# Designing a minibinder for a bacterial iron-only hydrogenase system regulator

The target is a bacterial iron-only hydrogenase system regulator.

Target sequence: MDKRIGVIGIVIEEFESANKVNETLHDLASIIVGRMGIPRKERGISIISLIVEGSSDEISAMTGKLGKIIGVNVKSALTKKLEE

Starting binder sequence: GKVRLEAEQNGKTQVEEFELDEDTPYVLFAVDIPVPKADGLEELVVDVFADLIEEYFPDLAVRVEAEFVDGALRLYVLLGTKAAAERQQ

A model of the two together, with the target as the first chain:
């Protein structure tokens, strides 16, 4: 019952890293509820926004994996899961 | 210039491509993301996504809004150029 909902913002500033980001997101698709992206090839920058639902540990593992990819910046925020 | 927005949820893919210049009014991209209602989620989505666009795409004027509708988070992204936005002020 410790599922959290979070928002993850991903900025890819190295074109060569986009495949690795996409592979990581594919491997973690089970916690991704929605994804939106703005790929701007002419600027060499892509922004990906995710809405995720998973445990705090799962979400932290995702942000940690993404943040280790060269040229990738990650910003995240989690909701407080309240008891009804 | 061209700006492309892509979204994916529940196996559905939505892609829109817009031509933006100083004479282009705001364009709207909207997507429904099926997610449980959670306190403050609308504000977190707006804050994280809008902040990133403003920081990394300073040529764009962006407004992000979100609301819950029928068990989904409806996300609105309004985009324009900075020049067009300043002209409307």
């Amino acid at each position: 019952m410790d599922k959290r909902i979070g928002v993850i913002g991903i900025v890819i500033e190295e074109f060569e890293s986009a495949n690795k980001v996409n592979e990581t997101l594919h491997d973690l698709a089970s916690i991704i509820v929605g994804r939106m992206g703005i790929p701007r090839k002419e600027r060499g920058i892509s922004i990906i926004s995710l809405i995720v639902e998973g445990s705090s540990d799962e979400i932290s593992a995702m942000t940690g994996k993404l943040g280790k990819i060269i040229g990738v910046n990650v910003k995240s925020a989690l909701t407080k899961k309240l008891e009804e | 210039g061209k700006v492309r927005l892509e979204a994916e949820q529940n196996g559905k893919t939505q892609v829109e491509e817009f031509e933006l210049d100083e004479d282009t009014p705001y364009v709207l991209f909207a997507v429904d993301i099926p997610v449980p209602k959670a306190d403050g989620l609308e504000e977190l989505v707006v804050d994280v996504f809008a902040d990133l666009i403003e920081e990394y795409f300073p040529d764009l004027a962006v407004r992000v809004e979100a609301e819950f509708v029928d068990g989904a988070l409806r996300l609105y992204v309004l985009l324009g150029t900075k020049a067009a936005a300043e002209r409307q002020q």

All structures and binding outcomes here are computed predictions, with no measurements behind them.

## The arginine patch and the sheet face

Problem: Binder D59 forms salt bridges with target R40 and R43. What does D59W do?

Solution: The candidate ranks lower than the starting design, which remains the baseline. W59 makes no lasting contact, probably because a bulky, neutral ring cannot replace the charge pairing.

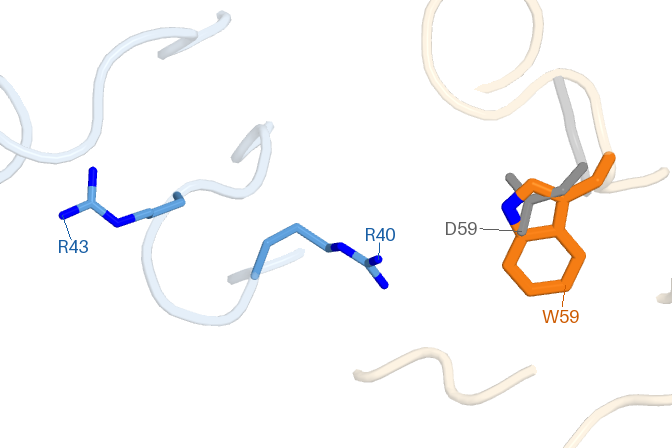
D59W beside target R40 and R43, with the old side chain gray, the new one orange and target residues blue. Throughout, dashed lines are the polar contacts of just the one model drawn; the discussion ignores those that don't recur across predictions.

Problem: Binder I33, on a strand, rests against target V33, G34 and I51. How does I33F fare?

Solution: It is a better predicted binder and becomes the baseline. F33 touches target G34, R35 and I51. Glycine has no side chain, so the ring may cover exposed surface above G34.

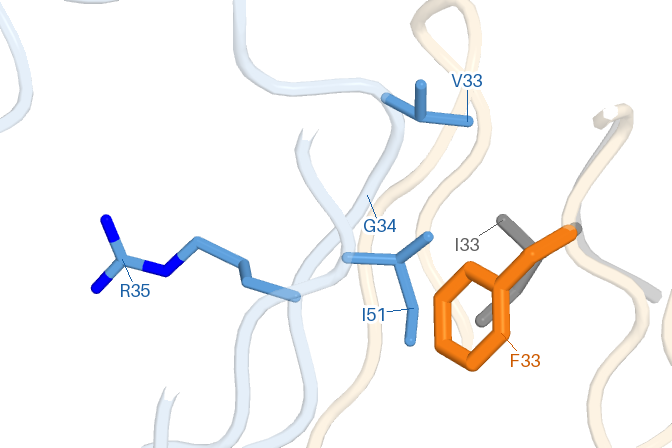
I33F with target V33, G34, R35 and I51.

Problem: On the binder's helix, V45 touches target V7, F49 touches S49, and Y56 touches V11, E13 and I45. Binder strand residue L75 meets target M36. What follows from V45L, F49Y, Y56F and L75W together?

Solution: This candidate ranks far lower. Y49 and W75 reach more of the target, both meeting M36 and S49, but L45 only grazes it and F56 keeps just V11. Crowding is possible, though no single change can be blamed.

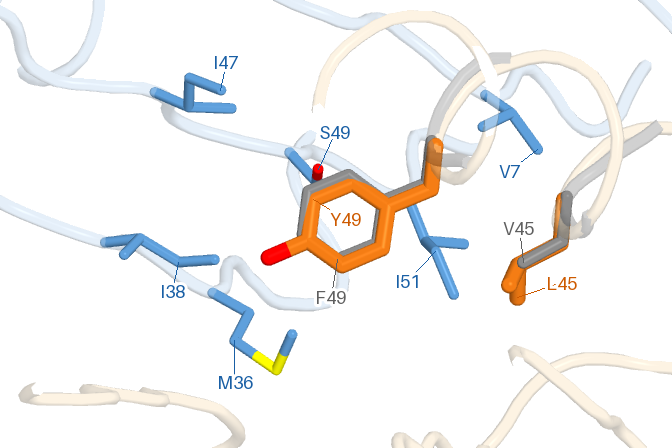
F49Y and V45L with target V7, M36, I38, I47, S49 and I51.

Problem: Binder F49 lies against target S49. What happens with F49D alone?

Solution: By the model, the candidate is far less likely to bind, and it cannot be placed reliably on the target. Burying a charge amid mostly hydrophobic side chains is probably costly.

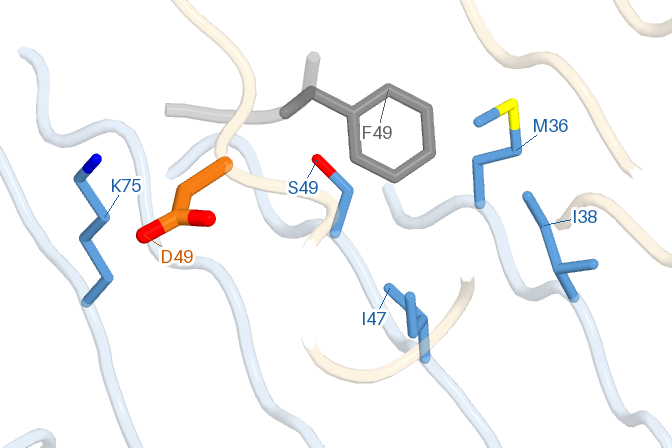
F49D overlaid on the earlier design's pose, with target M36, I38, I47, S49 and K75.

## The rim and the strand edge

Problem: Binder loop residue D59 pairs with target R40 and R43. What is the effect of D59E, a longer acid?

Solution: The change is predicted to destabilize the complex. E59 keeps the salt bridges but no longer nestles against R43, and binder L60 loses target R40. Length seems to matter as well as charge.

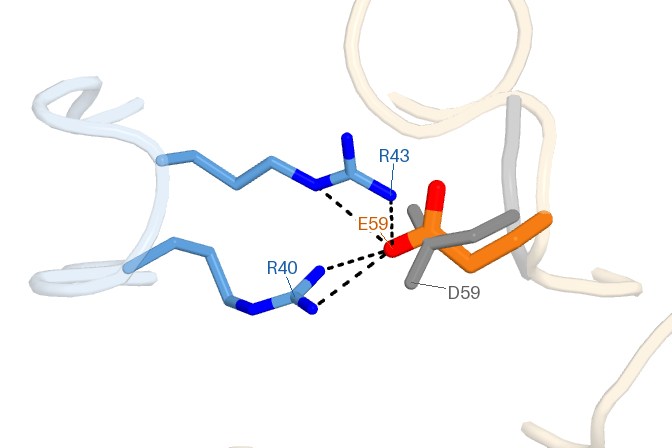
D59E with target R40 and R43.

Problem: Binder P36, in a loop, touches target I5 and E53. How does P36R compare?

Solution: It ranks about level with the baseline and is not kept. R36 forms a salt bridge with target E53 and touches L82, but leaves I5. The gains and the loss may cancel.

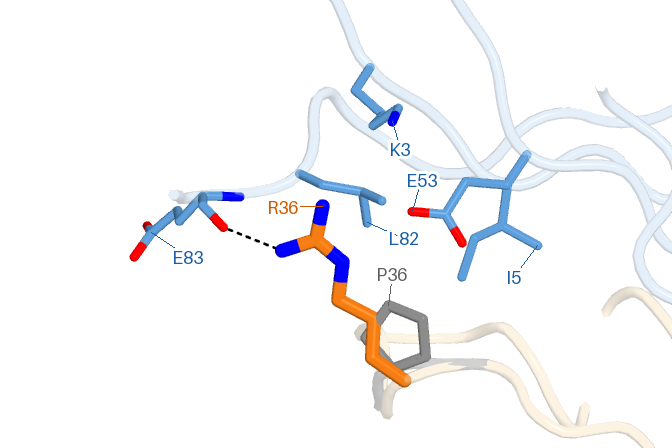
P36R with target I5, E53 and L82.

Problem: Just past the helix, binder F57 sits among target I38, R40, R43, I45 and I47. What does F57L do?

Solution: The result is a poorer predicted binder. L57 reaches only R40 and I47, suggesting that leucine is too small to fill this site.

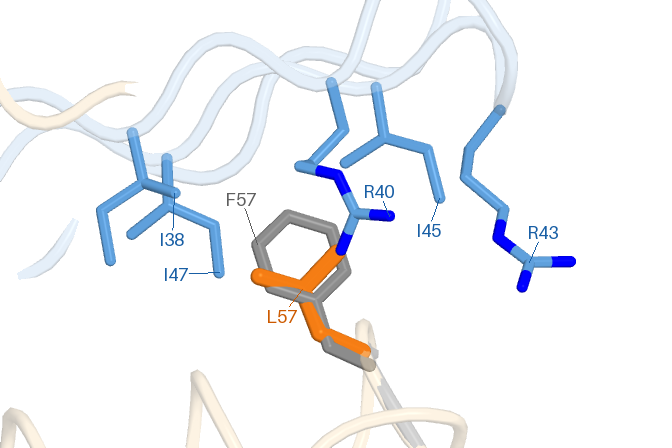
F57L with target I38, R40, R43, I45 and I47.

Problem: Binder strand residue E6 makes a backbone hydrogen bond with target G37 and touches P39. Binder P34 meets target V33, L41 meets I5 and T79, and D59 pairs with R40 and R43. How do E6T, P34I, L41Q and D59Q fare together?

Solution: They rank far below the baseline. T6 preserves the old contacts, as backbone bonding needs no particular side chain. I34 and Q41 only brush the target, and Q59 holds no contact. Lost packing and lost charge pairing may both contribute.

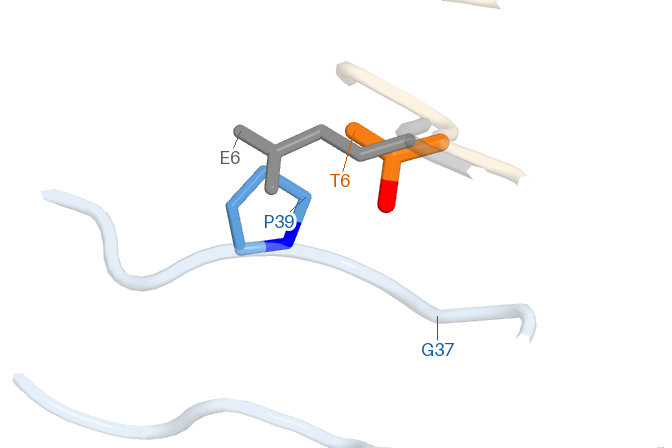
E6T with target G37 and P39.

Problem: Binder loop residue N10 just skims target V33. What comes of N10M?

Solution: Predicted binding is essentially unchanged, and the baseline stays. M10 also skims V33, so this position probably lies too far out to add useful packing.

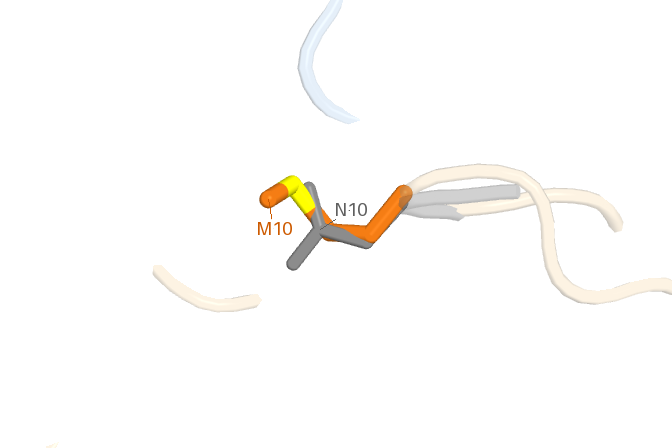
N10M, with no target residue near enough to draw.

## The hydrophobic face and its borders

Problem: Binder V3 grazes target I38 and R40, and E8 bonds backbone to backbone with R35. Binder F33 covers target G34, R35 and I51, while V48 touches V7 and K75. What do V3I, E8D, F33V and V48I do together?

Solution: The candidate ranks lower. I3 touches target R40, D8 keeps the backbone bond, and I48 meets V7 and S76. Binder V33 touches target V33 and I51 but misses G34 and R35. Given the gain from I33F, losing the ring is a plausible cause, though it is not isolated here.

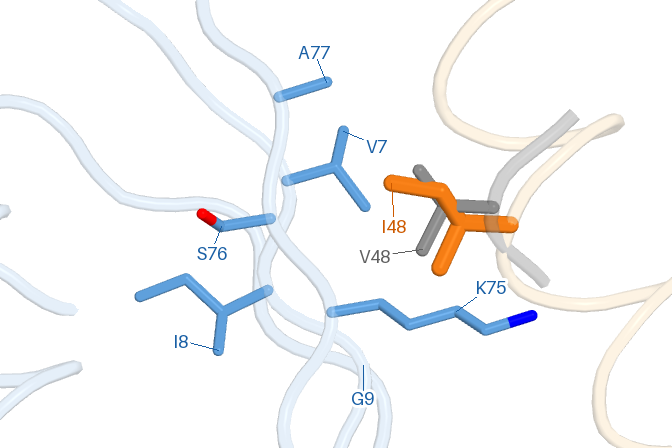
V48I with target V7, K75, S76 and A77.

Problem: The ring of binder F57 contacts target I38, R40, R43, I45 and I47. What about F57A?

Solution: The model finds it less likely to bind. A57 scarcely reaches R40 and I47. As with leucine, the smaller side chain appears to leave the site underfilled.

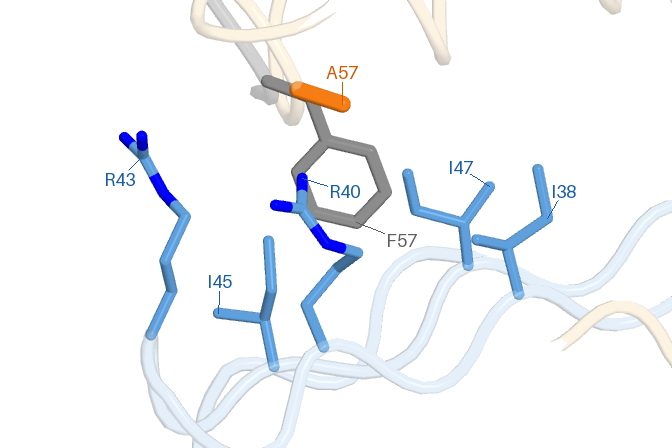
F57A with target I38, R40, R43, I45 and I47.

Problem: Binder A7, V45 and F49 touch target M36, V7 and S49 respectively, and binder L73 brushes target I51. Where do A7R, V45A, F49Y and L73K lead?

Solution: The set is predicted to destabilize the complex greatly. Y49 touches target V7 and S49 and hydrogen-bonds to the backbone of L50. However, R7 and A45 make only faint contact, K73 has no steady partner, and binder E8 loses its backbone bond to target R35. Long charged residues at formerly nonpolar positions may disturb the strand pairing.

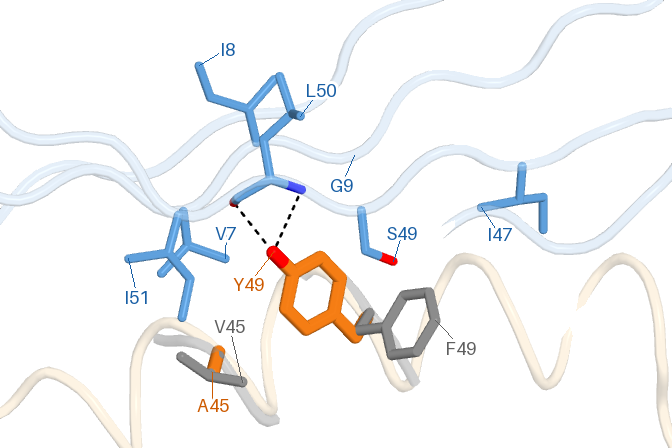
F49Y and V45A with target V7, I47, S49, L50 and I51.

Problem: Binder R4 touches target P39, E8 pairs with the backbone of R35, and N10 skims V33. Binder Y56 lies on target V11, E13 and I45. How do R4V, E8Y, N10F and Y56K compare with the baseline?

Solution: They give a poorer predicted binder. V4, Y8 and F10 keep the old contacts, and Y8 adds packing against target R35. K56 touches target V11 and I47 and forms a salt bridge with E13. Binder A7 loses target M36, but the contacts offer no clear explanation.

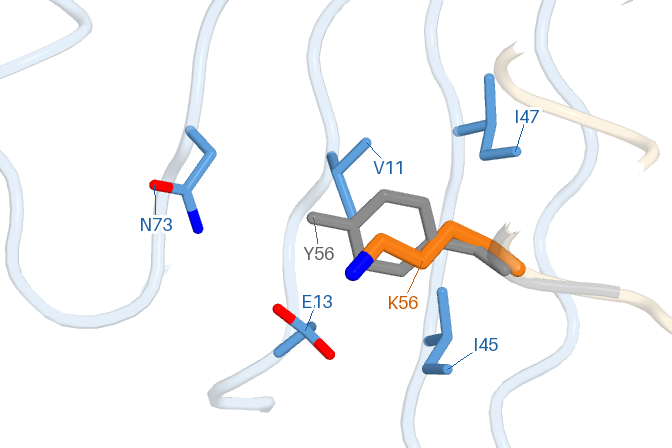
Y56K with target V11, E13, I45, I47 and N73.

## The binder's loop, helix and supporting strand

Problem: Binder P36 touches target I5 and E53, I53 touches I38, and L75 touches M36. Binder A72, on the same strand as L75, has no steady target contact. What happens with P36R, I53V, A72L and L75V?

Solution: The candidate ranks higher, and all four changes enter the baseline. R36 forms a salt bridge with target E53 and touches I5 and L82. V53 shifts to target I47, V75 stays on M36, and L72 remains off the interface. P36R alone makes little difference, so the other changes probably contribute, perhaps by adjusting how the binder's helix and sheet fit together.

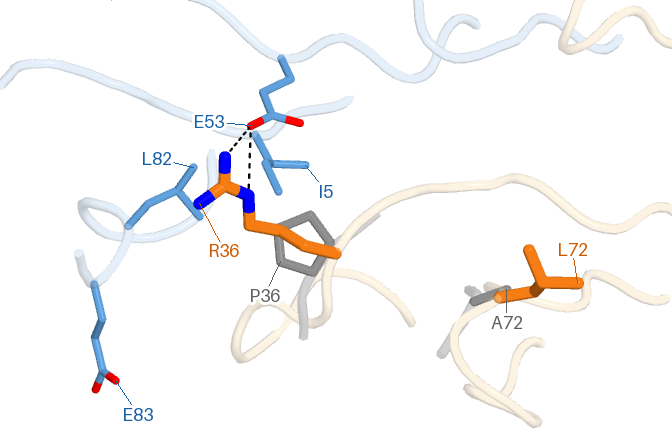
P36R and A72L with target I5, E53, L82 and E83.

Problem: Binder strand residue L78 has no regular partner on the target. What does L78F do?

Solution: The ranking hardly moves, and the change is not kept. F78 also stays out of contact, which likely explains the indifference.

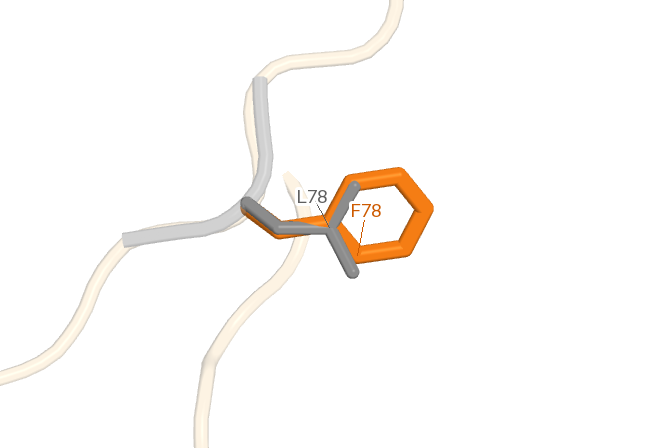
L78F, with no target residue near enough to draw.

Problem: Binder A7 touches target M36, which binder V77 grazes. On the helix, L41 meets target I5 and T79, and L44 meets target A77, L78 and T79. How do A7D, L41Q, L44G and V77T fare?

Solution: This is a far poorer predicted binder. D7 merely brushes target R35, Q41 brushes T79, G44 loses contact, and T77 still grazes M36. Reduced hydrophobic packing is a likely cause, and glycine may also loosen the helix, but the effects cannot be separated.

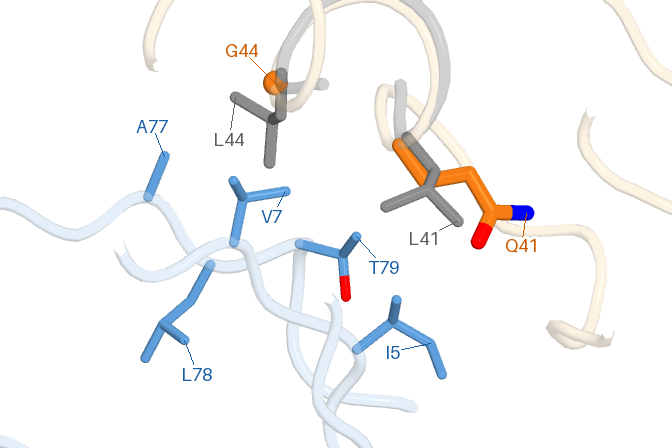
L41Q and L44G with target I5, V7, A77, L78 and T79.

## The whole interface

The best design carries I33F, P36R, I53V, A72L and L75V, and ranks far higher than the start.

Final binder sequence: GKVRLEAEQNGKTQVEEFELDEDTPYVLFAVDFPVRKADGLEELVVDVFADLVEEYFPDLAVRVEAEFVDGLLRVYVLLGTKAAAERQQ

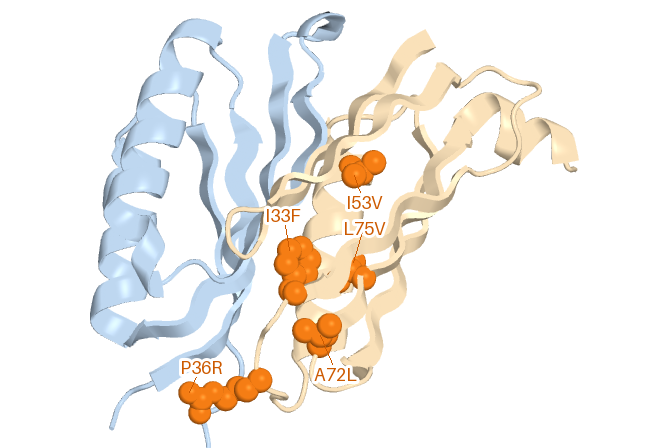
The final complex, with the target pale blue, the binder pale orange and side chains that differ from the start as orange spheres.

The predictions favor a binder that pairs with the target's strand edge and covers its hydrophobic sheet. Binder positions 6 and 8 supply backbone hydrogen bonds to target G37 and R35, with small A7 against M36. Along the helix, nonpolar L41, L44, V45, V48 and F49 cover a surface that includes target I5, V7, M36, I47 and A77.

Single changes give the firmest guidance. The model prefers phenylalanine at binder position 33 over target G34, at 49 on the sheet face, and at 57 among target I38, R40, I45 and I47. At binder position 59 it prefers aspartate, even to glutamate, beside target R40 and R43. Binder R36, V53, L72 and V75 are favored only as a group.

The predictions argue against an acid at binder position 49, a smaller side chain at 57 and removing the charge at 59. With less certainty, since these changes come in groups, they also disfavor charge at position 7 and replacing the helix's contacting leucines with polar residues or glycine.